# Reading a Binding Site Through Single Replacements

The site on this target poses a mixed chemical problem. Arg121, His123, Arg143 and Phe144 offer positive charge and aromatic surface. Nearby, Leu124, Leu146 and Met151 are greasy, while Glu150, Asp154 and Glu155 are acidic. A binder has to satisfy all of these neighbors at once. The target is 2-amino-4-hydroxy-6-hydroxymethyldihydropteridine pyrophosphokinase from Muribaculaceae, an enzyme of folate synthesis. Everything here, structures and binding outcomes alike, is computed from models of the two proteins together, not measured.

Target sequence: MKIFLNLGSNLGCREEMLGRAVALIRGALPGRAVCSRMIETQAWGYESDNPFLNVGMTVEPECALSPMEVLRMVEGIQRELDPSPHRDEAGGYIDRAIDIDIIAIDDVVMDTPELTLPHPRMHLREFVLVPMAELAPDWCHPRFGLRVDEMAGDEPNGADG

Starting binder, the first parent sequence: MDRYEEEIEKLEEFAERLLEEYMRERGERPNKKSLKFLRRYLNFVWLYEPEREEEIDYEEIVRAIRIFLKIIKRR

Computed backbone of the complex, before any changes:
């Protein structure tokens, strides 16, 4: 099985946080894992906000997991890295330093309150599509019948397309 | 009428106009089934999230329509 993840950070030492998340995922899911190059979004045009740094990750675990087992693992790592995602009166605001999203698991189609696969907005997000196209350009979206490189490649006025 | 419902109607109208424009540029016409499929696609993707805190990004709708055109060409 092949799991597609997208990891993002916009707070603190973004590269270190992403590196810690990748390491925890590799430890929790022994097998083959490959990371994309990191991509920064909103670095240009957002002077008052911290830009996001995103990395795509594929994992082929040695032992098969259900989609819900993958979700629980991701949620556990998320909590370990960012233990207080909610506000608390003693500490004030607690921002999220890391977001770990499950983009796809093979060609699984799933639509439950807890988990939608593939991610319903993956096709709208450059920070998802560009890393995923690097890692698996020929992955075919099971709902849309399009390869990820087909979703990543076009501009609105695609004169040559 | 709820403000959220009114905003969704405006977004649906914008998406329908954009689809009609793109299809007309290609010498095609949308039919009722294509417009119904568009509404289901937008509803599936995100446009009817009642807890949305920010205004819906019309640039995301443009990207959604570009991908929708590719989907219907395969059908």

The binder is a small protein of three helices. Its second and third helices, with the loop between them, face the target.

## Around the target's His123

Tyrosine 41, on the second helix, hydrogen-bonds to the target's His123 and packs against His123 and Phe144. Glutamate 60, on the third helix, only grazes Leu124. Can you tell whether tyrosine 41 to lysine, together with glutamate 60 to aspartate, improves or worsens binding?

It worsens it, by prediction, and the parent sequence stays. The model gives no reliable placement for either new side chain. Lysine has no aromatic ring to offer His123 and Phe144, which may be part of the trouble, but the two replacements are not separated.

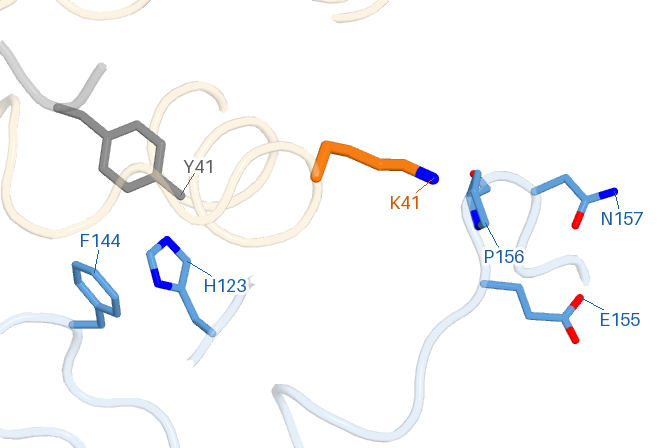
Tyrosine 41 to lysine, with the old side chain gray, the new one orange and target residues including His123 and Phe144 blue. In every panel, a dashed line is a polar contact in that particular model; the discussion ignores those that don't recur across predictions.

Isoleucine 67, on the third helix, packs on the target's His123 and Met151. Is isoleucine 67 to arginine likely to strengthen binding?

No, it is predicted to weaken it greatly, so the parent sequence is kept. No new contacts can be read with confidence. A likely reason is that a long, charged side chain suits this greasy spot poorly.

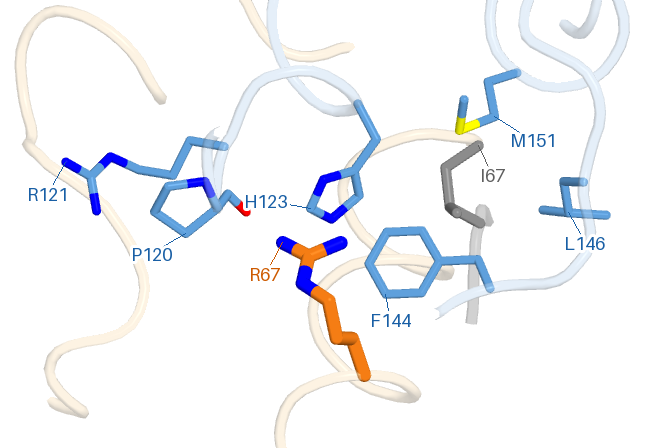
Isoleucine 67 to arginine, shown near the target's His123, Phe144, Leu146 and Met151.

## The third helix and its acidic neighbors

Arginine 66 uses its side chain to hydrogen-bond to the backbone of the target's Asp154, and it packs on Asp154 and Glu155. Were the binder to carry arginine 66 to tyrosine, how would it fare relative to the parent sequence?

Much worse, the prediction says, and the parent sequence is unchanged. The position of the tyrosine is unresolved. It carries no positive charge to set against the acidic pair, which probably matters.

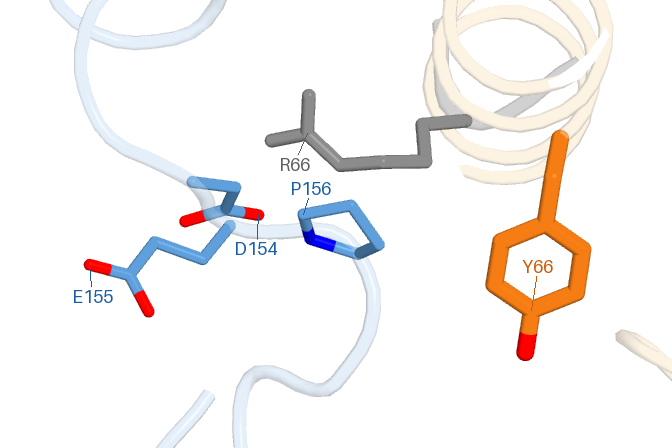
Arginine 66 to tyrosine, shown beside the target's Asp154, Glu155 and Pro156.

Now take the same arginine, with the same contacts, and trim it instead. Can you tell whether arginine 66 to alanine improves or worsens binding?

It worsens it, again by a large predicted margin, and the parent sequence remains. The new contacts are uncertain here too. Alanine, like tyrosine, lacks the charge, so the same inference covers both.

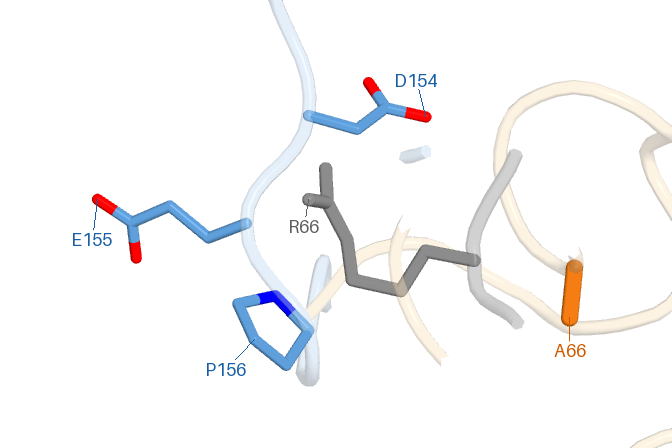
Arginine 66 to alanine, shown beside the target's Asp154, Glu155 and Pro156.

Glutamate 49, in the loop, forms a salt bridge with the target's Arg121, while isoleucine 67 packs on His123 and Met151. Is glutamate 49 to tyrosine, joined with isoleucine 67 to leucine, likely to strengthen binding?

No, the pair is expected to weaken it greatly, and it is not carried forward. Neither new residue has a dependable pose. Tyrosine cannot replace glutamate's negative charge opposite Arg121, a plausible cost, but leucine's share in the loss cannot be told apart.

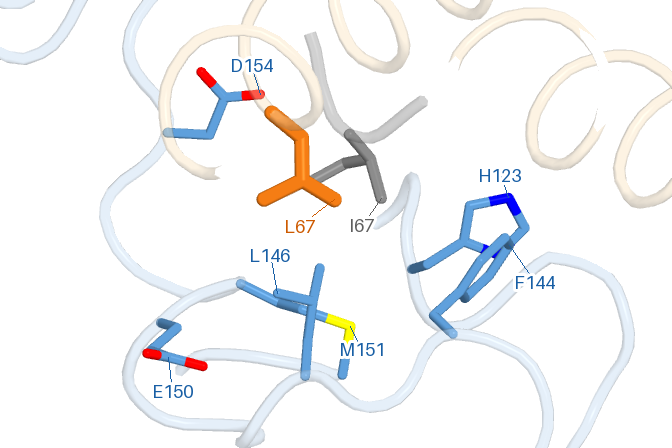
Isoleucine 67 to leucine, shown among target residues including His123, Phe144, Leu146 and Met151.

Arginine 74, near the end of the third helix, forms a salt bridge with the target's Glu150, hydrogen-bonds to the backbone of Gly145 and packs on Leu146. Isoleucine 67 is as before. Were the binder to carry isoleucine 67 to glutamate and arginine 74 to glutamine, how would it fare?

Likely far worse than the parent sequence, which stays in place. The new contacts cannot be trusted. One replacement puts a charge in a greasy spot and the other removes a charge facing Glu150; either could hurt, and the trial does not say which does.

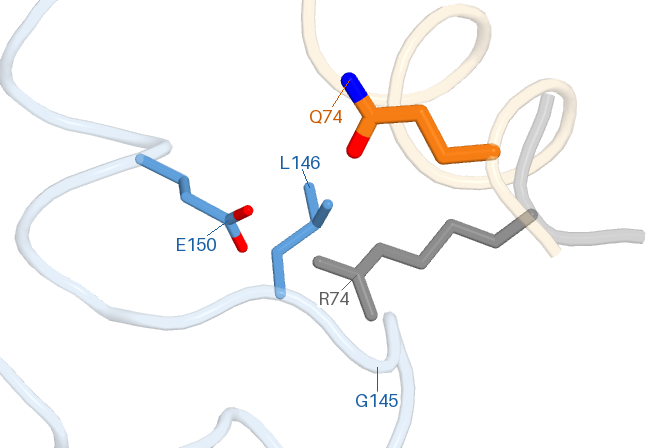
Arginine 74 to glutamine, shown near the target's Gly145, Leu146 and Glu150.

Lysine 70 forms a salt bridge with the target's Asp154, hydrogen-bonds to the backbone of Glu150 and packs on Leu146. Can you tell whether lysine 70 to phenylalanine improves or worsens binding?

It worsens it, and the predicted drop is large, so the parent sequence holds. The phenylalanine has no settled position in the model. It could still be greasy toward Leu146, but it has neither charge nor hydrogen-bonding group for the acidic side, which likely costs more.

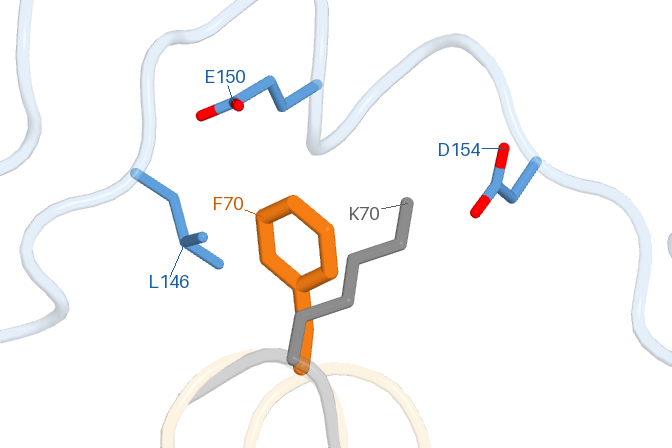
Lysine 70 to phenylalanine, shown near the target's Leu146, Glu150 and Asp154.

Valine 62, also on the third helix, makes no lasting contact with the target. Is valine 62 to arginine likely to strengthen binding?

Yes, and by a large predicted margin, so arginine 62 joins the parent sequence. Yet the arginine makes no lasting contact either, and arginine 74 loses its packing on the target's Leu146. The contacts do not explain this gain.

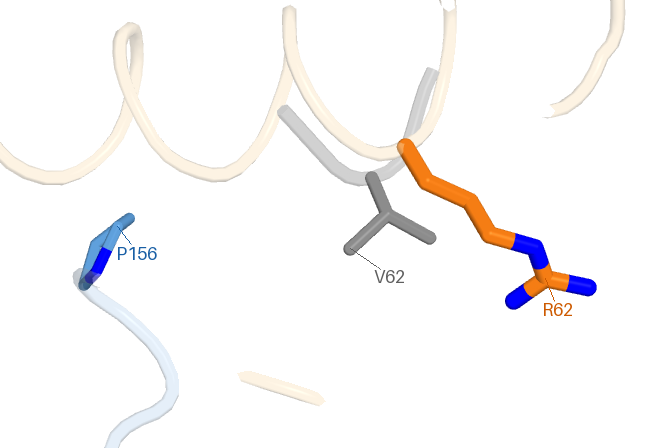
Valine 62 to arginine, shown with the target's Pro156.

## The second helix and the loop after it

Valine 45 hydrogen-bonds through its backbone to the target's Arg121 and packs on Arg121 and His123. Were the binder to carry valine 45 to threonine, how would it fare?

Likely worse than the parent sequence, which is retained. Threonine hydrogen-bonds to His123 and packs on His123 and Leu124, but the contacts with Arg121 go, as does phenylalanine 44's packing on Phe144. Threonine is close to valine in size but more polar, so it may give up greasy packing that its new hydrogen bond does not repay.

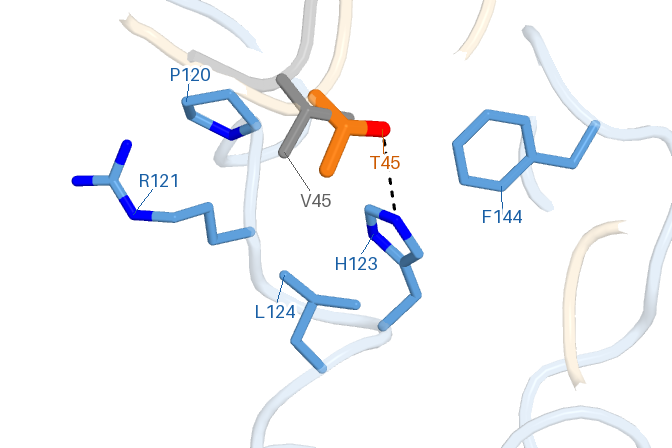
Valine 45 to threonine, shown near the target's Arg121, His123, Leu124 and Phe144.

Tyrosine 48, at the start of the loop, packs on the target's Asp111, and arginine 63, on the third helix, packs on Leu124. Can you tell whether tyrosine 48 to serine, with arginine 63 to lysine, improves or worsens binding?

It improves it, by prediction, and both replacements enter the parent sequence. The binder shifts on the target. Serine 48 hydrogen-bonds to Asp111, makes a backbone hydrogen bond to Thr116, and packs on Thr116 and Pro120. Lysine 63 keeps Leu124, adds a salt bridge with Glu126 and hydrogen-bonds to the backbone of Met151. Arginine 52 also moves away from the like-charged Arg121. The new charge pairing may help, but the credit belongs to the pair.

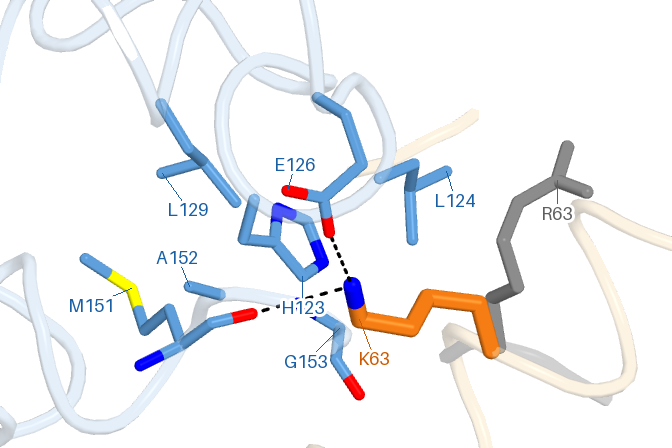
Arginine 63 to lysine, shown near the target's Leu124, Glu126 and Met151.

Glutamate 51, in the loop, just brushes the target's Arg87, and glutamate 59 has no steady contact. Is glutamate 51 to tyrosine, alongside glutamate 59 to glutamine, likely to strengthen binding?

Yes, the prediction favors it, and the parent sequence takes on both. Tyrosine 51 packs on Thr116, His119 and Pro120 and makes a backbone hydrogen bond to Arg121. Neighboring glutamate 49 and proline 50 gain contacts with Pro113, Glu114 and Thr116. Glutamine 59 still touches nothing steadily. The broad aromatic ring is a plausible source of the gain, though glutamine's part is untested.

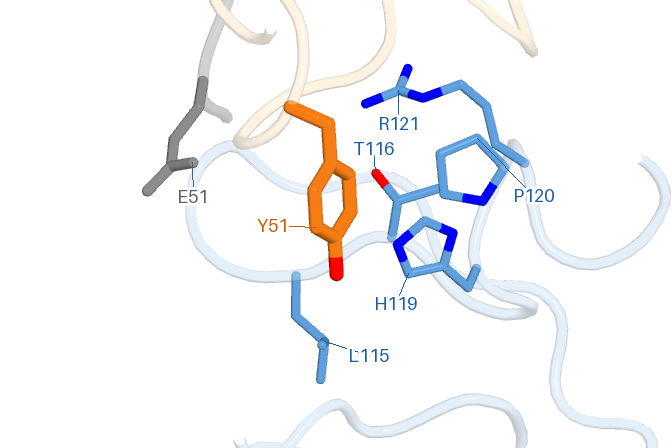
Glutamate 51 to tyrosine, shown near the target's Thr116, His119, Pro120 and Arg121.

## The end of the third helix, then the loop

In the current parent sequence, lysine 70 packs on the target's Leu146 and hydrogen-bonds to the backbone of Glu150. Arginine 74 has its salt bridge with Glu150, its hydrogen bond to the backbone of Gly145 and its packing on Leu146. Were the binder to carry lysine 70 to asparagine and arginine 74 to tyrosine, how would it fare?

Likely worse, so the parent sequence stands. Asparagine 70 keeps only Leu146, tyrosine 74 holds nothing steadily, and isoleucine 67 loses Met151. Two positive charges vanish beside an acidic residue, a probable cause, though the two losses cannot be weighed separately.

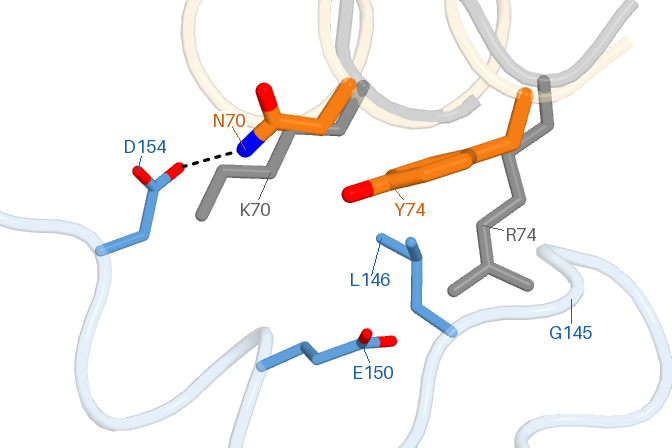
Lysine 70 to asparagine and arginine 74 to tyrosine, shown near the target's Gly145, Leu146, Glu150 and Asp154.

Tyrosine 51 has the loop contacts just described, while glutamate 60 now packs on the target's Leu124 and forms a salt bridge with Arg125. Can you tell whether tyrosine 51 to tryptophan, with glutamate 60 to glycine, improves or worsens binding?

It worsens it, the model predicts, and neither is kept. Tryptophan 51 packs on His119 and Pro120 but loses Thr116 and the backbone hydrogen bond to Arg121. Glycine 60 has no side chain to pair with Arg125, which may contribute, and alanine 64 loses Leu124.

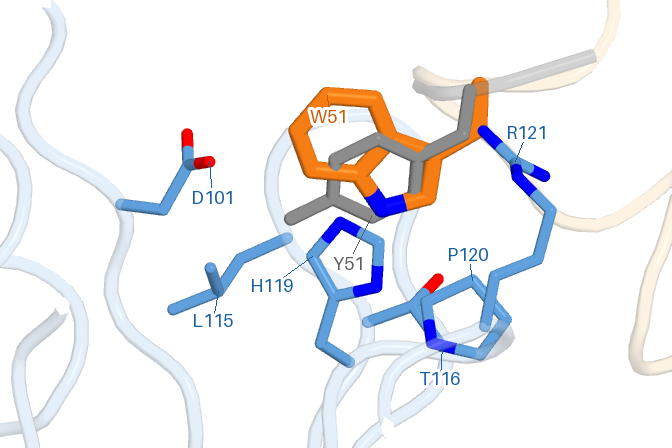
Tyrosine 51 to tryptophan, shown near the target's Thr116, His119, Pro120 and Arg121.

The tryptophan returns with a different partner, at glutamine 59, which has no steady contact. Is tyrosine 51 to tryptophan, combined with glutamine 59 to leucine, likely to strengthen binding?

No, it probably weakens it, and the parent sequence is unchanged. Tryptophan 51 now packs only on the target's Arg121, and proline 50 loses Leu115. Leucine 59 does gain packing on the target's Trp44. Tryptophan is bulkier than tyrosine and may fit this loop less well, but it has never been tried alone.

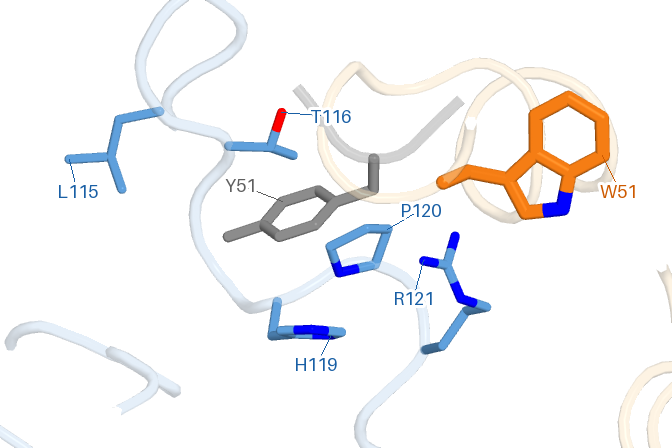
Tyrosine 51 to tryptophan, shown near the target's Leu115, Thr116, His119, Pro120 and Arg121.

## Phenylalanine 44 and its surroundings

Phenylalanine 44, on the second helix, packs on the target's Thr116, Pro120, Arg143 and Phe144. Were the binder to carry phenylalanine 44 to tyrosine, how would it fare?

Likely on par with the parent sequence, which is kept. Tyrosine holds every one of those contacts, adds His141 and hydrogen-bonds to the backbone of Pro118. It keeps the aromatic ring, which may be why little is lost; why the extra contacts bring no predicted gain is unclear.

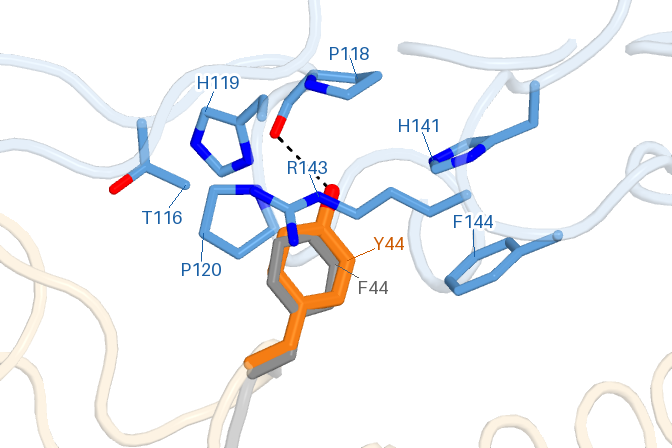
Phenylalanine 44 to tyrosine, shown near the target's Pro118, Pro120, His141, Arg143 and Phe144.

In the loop, arginine 52 has no steady contact, while glutamate 54 packs on the target's Arg121 and forms a salt bridge with it. Can you tell whether arginine 52 to alanine, with glutamate 54 to valine, improves or worsens binding?

Neither; it looks neutral in the prediction, and the parent sequence stays. Both new residues lack steady contacts, but glutamate 53 picks up a salt bridge with Arg121. That substitute negative charge may balance the loss.

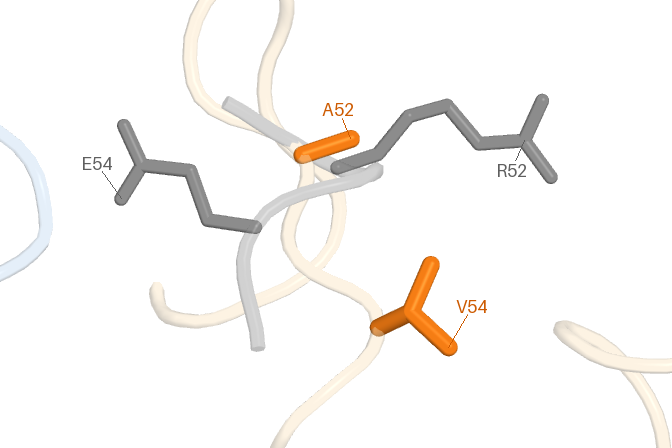
Arginine 52 to alanine and glutamate 54 to valine, with no target residue close enough to be drawn.

Glutamate 21, on the first helix, touches nothing steadily on the target, and phenylalanine 44 is as before. Is glutamate 21 to arginine, with phenylalanine 44 to tyrosine, likely to strengthen binding?

No, it is probably neutral, and the parent sequence is left alone. Tyrosine 44 repeats its earlier contacts, and arginine 21 makes none that last, which fits an outcome so close to that of tyrosine 44 alone.

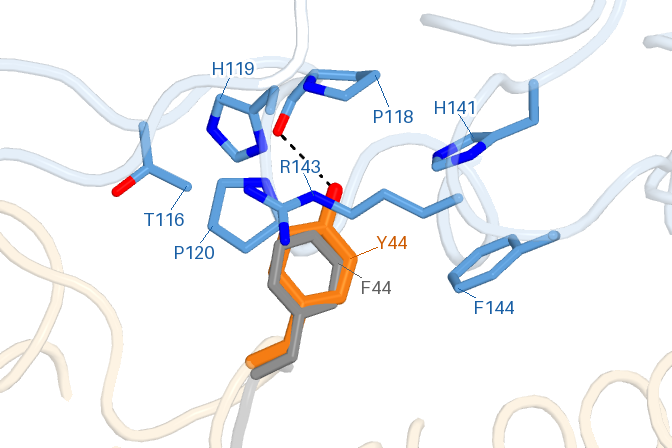
Phenylalanine 44 to tyrosine, shown near the target's Pro118, Pro120, His141, Arg143 and Phe144.

Valine 45 comes up once more, now in the improved parent sequence, still with its backbone hydrogen bond to the target's Arg121 and its packing on Arg121 and His123. Were the binder to carry valine 45 to threonine here, how would it fare?

Likely worse than the parent sequence, as before. This time the backbone hydrogen bond survives, and threonine packs on His123, but packing on Arg121 is lost and alanine 64 loses Leu124. Valine's greasier side chain again seems the better match.

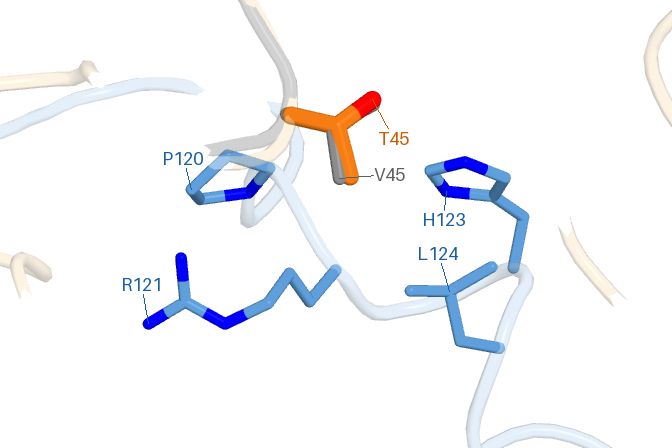
Valine 45 to threonine, shown near the target's Pro120, Arg121, His123 and Leu124.

## The final binder

The best design is therefore the parent sequence with serine 48, tyrosine 51, glutamine 59, arginine 62 and lysine 63. It is predicted to bind far better than the starting binder.

Final binder: MDRYEEEIEKLEEFAERLLEEYMRERGERPNKKSLKFLRRYLNFVWLSEPYREEEIDYQEIRKAIRIFLKIIKRR

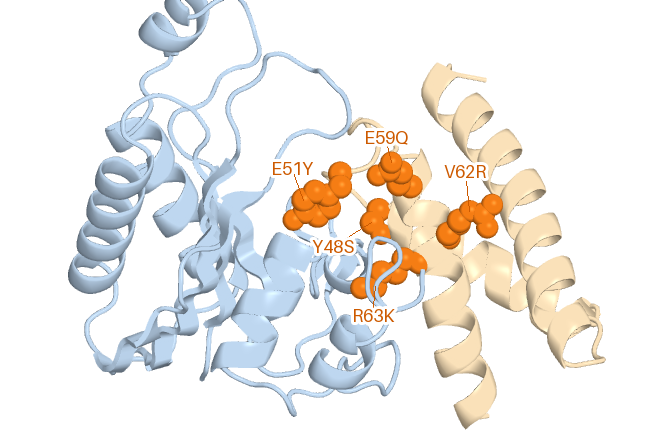
The whole final complex, with the target pale blue, the binder pale orange and the side chains that differ from the start shown as orange spheres.

## What this target wants from a binder

The predictions favor a greasy residue at 45 and isoleucine at 67, facing the target's Arg121, His123 and Met151. Charge at 67 is best avoided; leucine there is not cleared, since it was tried only with another replacement. An aromatic ring suits position 44, where phenylalanine and tyrosine look equivalent, and probably position 41.

Along the third helix, keep positive charge facing the acidic residues. Arginine 66 and lysine 70 have the clearest support, each from a replacement tried alone. Arginine 74 likely belongs with them, though it was only ever changed in company. Lysine 63 looks useful beside Glu126, with the same caution.

In the loop, a small serine at 48 and a tyrosine at 51 appear in the best design, but each arrived with a partner. Tryptophan at 51 is a doubtful choice. Negative charge near Arg121 seems welcome, and more than one glutamate may supply it. Finally, arginine 62 is a reminder that a large predicted gain can come without any contact to account for it.